Q: The target is NAD(P)H-dependent oxidoreductase subunit E from Bacillota, possibly one domain of it: MLTVEICMGTSCHLMGAQELMDVLEALPDDQRQQIEIKGITCFKKCGKGPNIRINGEMLDNATPDRLREILLTILQ

The starting minibinder has 89 residues: SNYRRYLKKYKKYYLNFSPEEIKEMAYDLIEENGLELSPDQQKLLDEIDEIVKKVEEEGEEEASEEEKEKLIDILFRIFDIYAEKRGLN

Where do they meet?

A: The binder's first helix lies against target Met8, His13 and the Gln18 to Glu25 stretch. The following loop reaches target Gly39 to Thr41, while helices 2 and 4 meet target Thr10, Leu14 and Lys44. All structures and binding outcomes here are predictions from modeled complexes, not measurements.

Q: Assume the binder receives Tyr14Phe + Phe79Tyr. Is binding predicted to drop?

A: No, it stays about level. Phe14 still touches target Met8 but loses the hydrogen bond to its backbone, while Tyr79 settles against target Thr10. These effects may be small or may cancel. The start remains the parent sequence, which each candidate must beat.

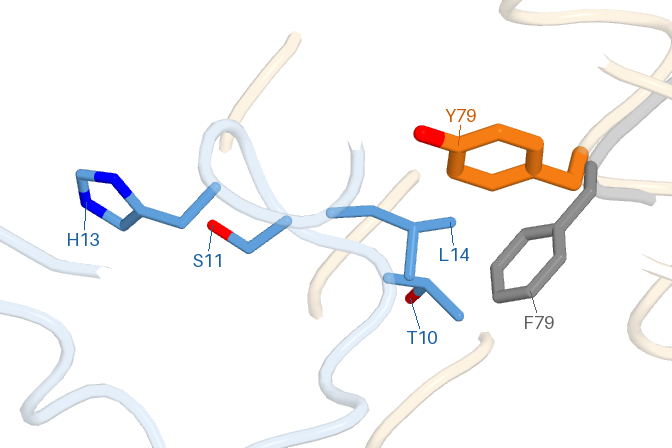
Phe79Tyr near target Thr10 and His13, with the old side chain gray, the new orange and target residues blue. Here and below, any dashes link polar atoms that lie close in one sampled model; a bond that most other predictions lack is treated as absent in the text.

Q: What's the effect of Phe17Pro + Glu21Tyr?

A: Strongly negative, as predicted, with no reliable pose. In the parent sequence, binder Phe17 covers target Met8, Gly39, Ile40 and Thr41, while binder Glu21 only grazes target Phe43. Losing the ring is the likelier cause.

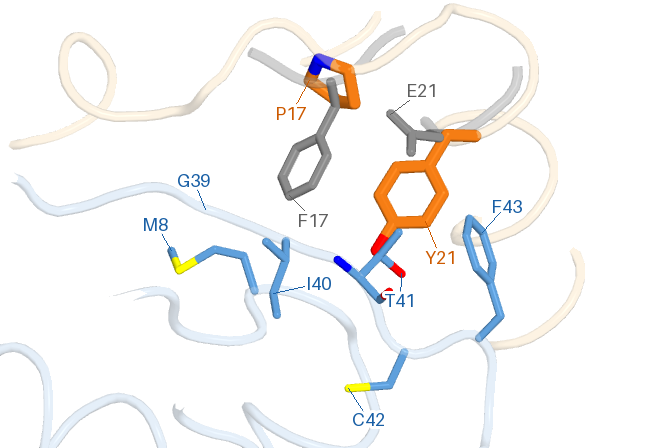
Phe17Pro + Glu21Tyr overlaid on the earlier pose, near target Met8 and Gly39 to Phe43.

Q: Is Tyr13Gln + Phe17Asp favorable?

A: No, predicted binding is far worse, and the pose is again uncertain. Binder Tyr13 normally rests on target Met21 and Ile37 and hydrogen-bonds to target Glu25 and Arg32. Smaller polar residues probably cannot cover either ring's greasy patch.

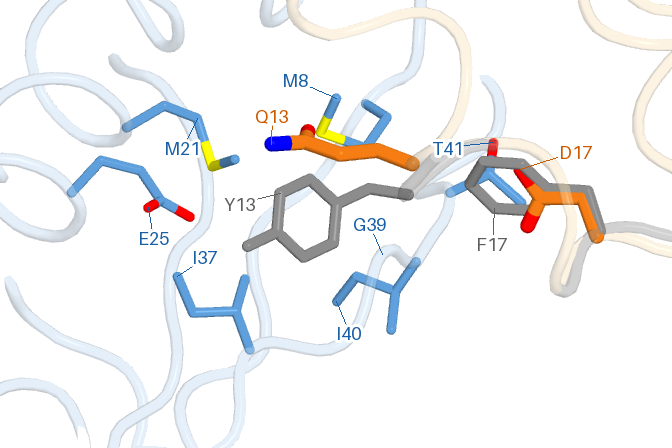
Tyr13Gln + Phe17Asp overlaid on the earlier pose, near target Met8, Met21 and Ile37.

Q: Does Asn16Gln + Leu29Ala do anything?

A: Yes, it strengthens predicted binding and becomes the parent sequence. Gln16 brushes target Ile37 and Lys38, and Ala29 eases off target Thr10. Binder Asn33 and Tyr82 gain hydrogen bonds to target Thr10 and His13, respectively. Trimming the leucine may let its neighbors approach.

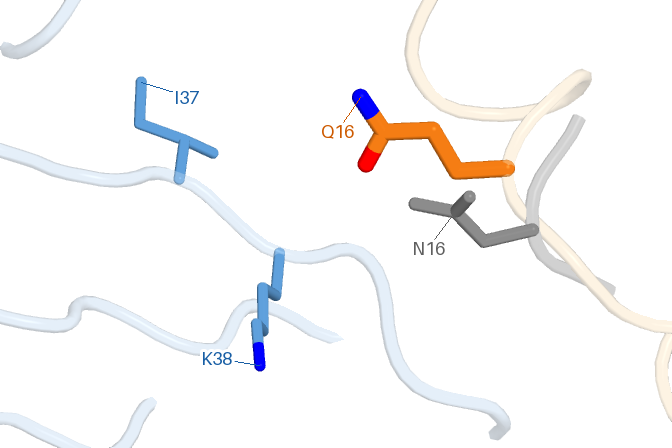
Asn16Gln beside target Ile37 and Lys38.

Q: Does Tyr13Phe + Asp28Glu + Gln41Glu improve complementarity?

A: No, modeled binding worsens. Phe13 keeps its packing but, lacking a hydroxyl, cannot bond to target Glu25 and Arg32. Binder Glu28 gains hydrogen bonds to target Thr10 and Ser11, apparently without compensating. Binder Glu41 makes no lasting contact.

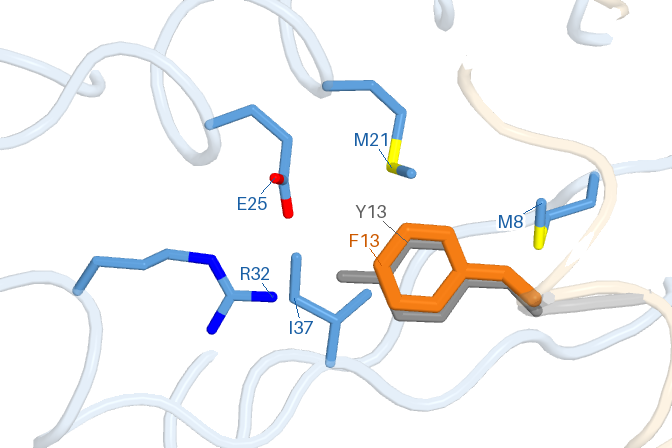
Tyr13Phe among target Met21, Glu25, Arg32 and Ile37.

Q: Assume Tyr13Phe + Tyr82Phe. Is binding predicted to drop?

A: Yes, it drops. The same two bonds vanish at binder position 13, and Phe82 in helix 4 loses the tyrosine's hold on target Thr10, His13 and Leu14. Either loss could matter.

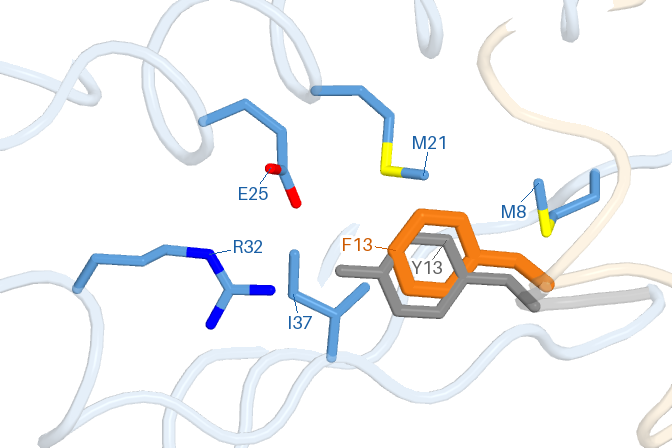
Tyr13Phe facing target Glu25 and Arg32.

Q: What's the effect of Tyr13Phe + Asp28Glu + Glu67Asp?

A: Negative, the prediction says. Binder Glu28 now leans on target Phe43, and Asp67 is off the interface. Every candidate with Phe13 has fallen back, which implicates the missing hydroxyl, though that replacement never comes alone.

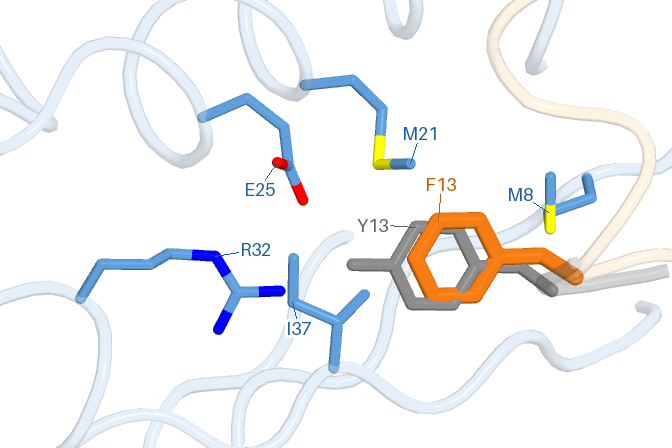
Tyr13Phe with target Met8, Met21, Glu25 and Arg32.

Q: Is Ile30Val + Glu60Arg + Phe79Tyr + Tyr82Phe favorable?

A: Yes, it is predicted to be, and all four carry forward. Binder Val30 and Arg60 make no lasting contact, and Tyr79 stays on target Thr10. Phe82 gives up the bond to target His13 but this time stays against Thr10 and Leu14, so its hydroxyl looks dispensable. Binder Met25 also reaches target Met8. No single replacement can claim the gain.

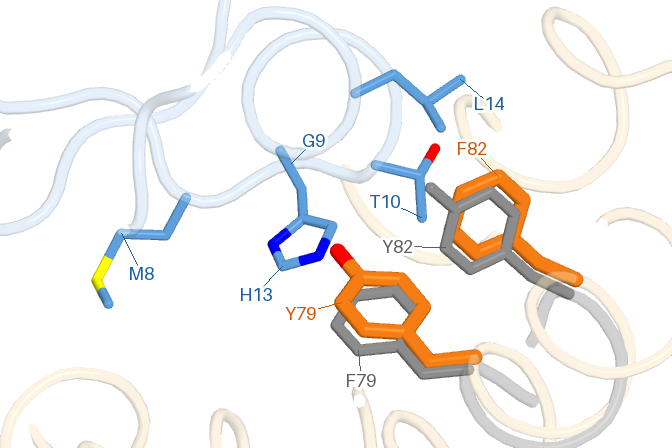
Tyr82Phe + Phe79Tyr near target Thr10, His13 and Leu14.

Q: Does Tyr6Asn + Lys9Asn do anything?

A: Yes, it weakens predicted binding. In helix 1, Tyr6 lies against target His13 and Gln18, and Lys9 forms a salt bridge with target Asp22. The short, neutral asparagines preserve neither role, and binder Tyr10 loses its own bond to Asp22.

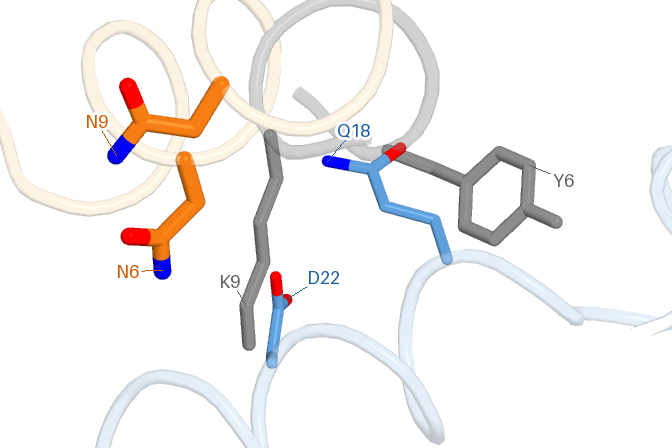
Tyr6Asn + Lys9Asn near target Gln18 and Asp22, with the old binder overlaid on the new pose.

Q: Does Asp28Ser + Asn33Phe + Leu88Glu improve complementarity?

A: No, modeled binding worsens sharply. Binder Phe33 trades a hydrogen bond to target Thr10 for packing on Thr10, Ser11 and Leu14, possibly crowding binder Phe82, which leaves Thr10. Ser28 only skims that threonine, and Glu88 loses the leucine's light touch on target His13 and Leu14.

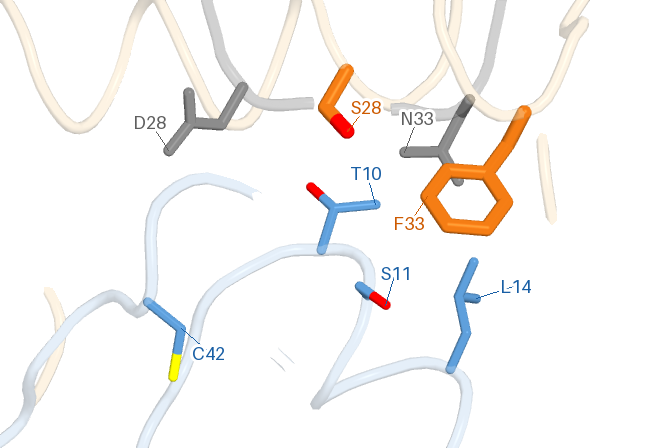
Asn33Phe + Asp28Ser near target Thr10, Ser11 and Leu14.

Q: Assume Gly34Asp + Ile48Leu. Is binding predicted to drop?

A: No, it rises, giving a new parent sequence. Neither the loop position nor the helix 3 position holds the target, so the effect is presumably indirect. Binder Tyr3 gains a hydrogen bond to target His13, and binder Tyr6 reaches target Met21.

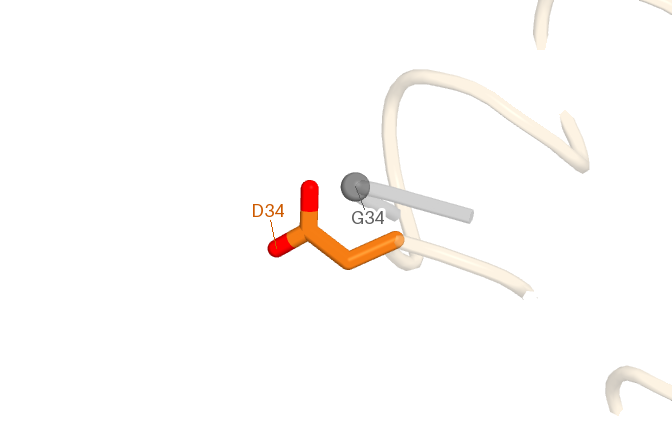
Gly34Asp, with no target residue near enough to draw.

Q: What's the effect of Tyr3Glu + Asp28Glu?

A: Strongly negative, by prediction. Binder Glu3 keeps the tyrosine's contacts with target His13, and Glu28 adds bonds to target Thr10 and Ser11, while binder Glu32 loses its bond to Ser11. These contacts don't explain so large a fall.

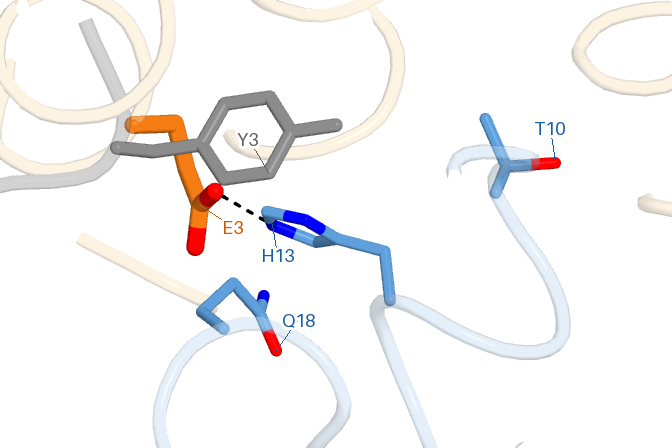
Tyr3Glu near target Thr10, His13 and Gln18.

Q: Is Phe82Trp + Leu88Met favorable?

A: No, it is predicted to be highly unfavorable. Trp82 adds target His13 to its contacts with Thr10 and Leu14, while Met88, near the binder's end, slips off Leu14. The larger ring may fit poorly despite touching more.

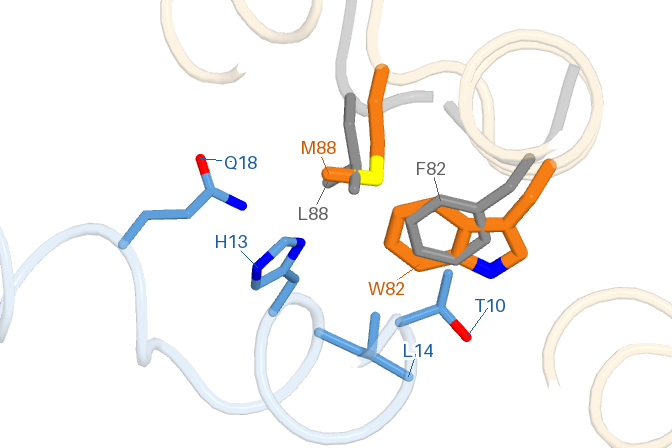
Phe82Trp + Leu88Met near target Thr10, His13, Leu14 and Gln18.

Q: Does Gln16Tyr + Leu88Arg do anything?

A: Yes, it greatly weakens predicted binding. Tyr16 loses faint contacts with target Ile37 to Gly39, and Arg88 with target Leu14 and Gln18. That seems too little to explain the drop, though every candidate replacing binder Leu88 has fared badly.

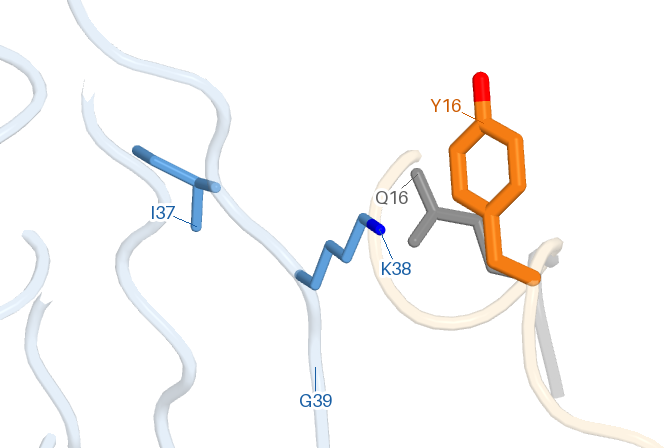
Gln16Tyr near target Ile37, Lys38 and Gly39.

Q: Does Tyr6Ser + Phe17Gln + Glu31Trp + Phe82Ile improve complementarity?

A: No, modeled binding is far worse. Ser6 bonds to target His13 but leaves Met21, and Gln17 swaps broad packing for a bond to the backbone of target Gly39. Ile82 merely grazes target Thr10, and Trp31 finds no partner. The new bonds probably cannot make up for three lost rings.

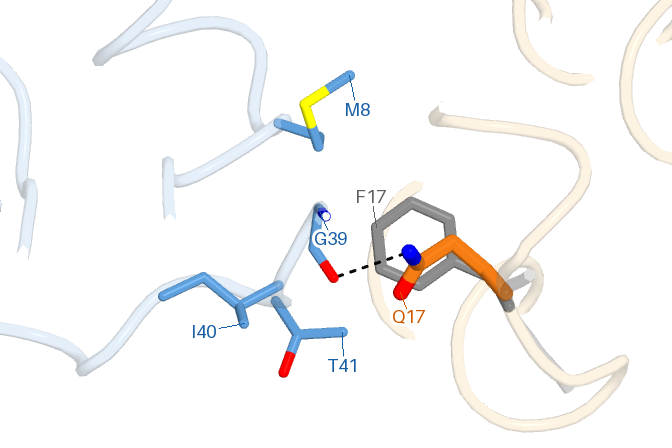
Phe17Gln beside target Met8, Gly39, Ile40 and Thr41.

Q: Assume Val55Ile + Ile72Val + Asp80Glu. Is binding predicted to drop?

A: No, it rises, and these replacements stay. All lie in helices 3 and 4 without lasting target contact. Binder Tyr13 regains its contact with target Met8, but it also does so in poorer candidates, so the cause is unclear.

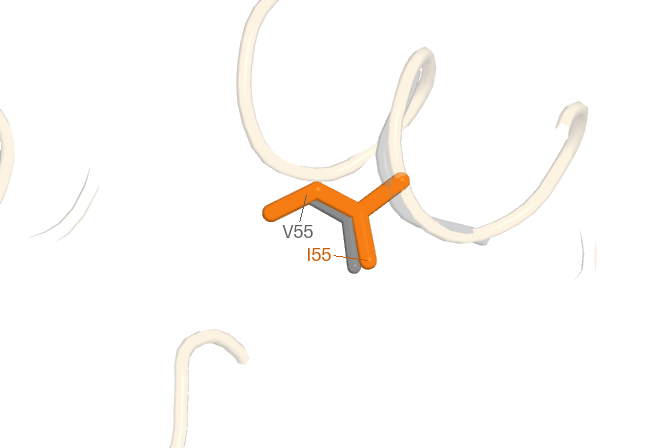
Val55Ile, with no target residue near enough to draw.

Q: Which design is best overall?

A: That last candidate, which has a confidently modeled interface and is predicted to bind far better than the start: SNYRRYLKKYKKYYLQFSPEEIKEMAYDAVEENDLELSPDQQKLLDELDEIVKKIEEEGREEASEEEKEKLVDILFRIYEIFAEKRGLN

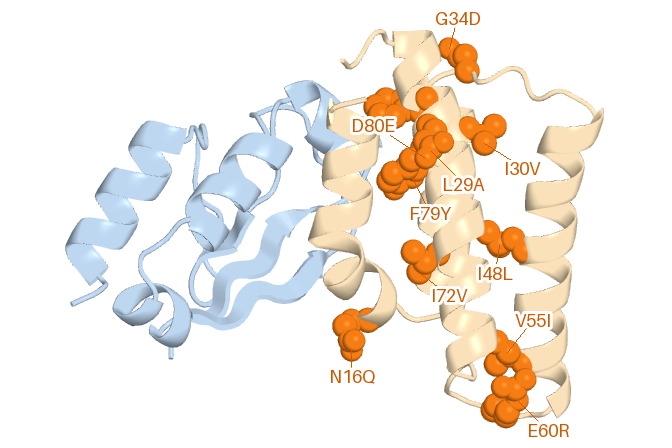
The final complex, target pale blue and binder pale orange, with side chains changed from the start as orange spheres.

Q: What does this target want from a binder?

A: The predictions favor an aromatic face on binder helix 1 and its loop. Phe17 covers target Met8 and Gly39 to Thr41. Tyr13 combines packing on target Met21 and Ile37 with hydroxyl bonds to Glu25 and Arg32. Binder Tyr3, Tyr6, Tyr10 and Tyr14 extend that face across target His13, Gln18, Asp22 and Met8.

Around target Thr10 and Leu14, they favor a small binder Ala29, a hydrogen-bonding Asn33, and the rings of Tyr79 and Phe82.

They disfavor stripping the rings from binder positions 3, 6 or 17, removing the Tyr13 hydroxyl, adding bulk at 33 or 82, lengthening Asp28 and replacing Leu88. These replacements all come in combinations, so each one's share is inferred.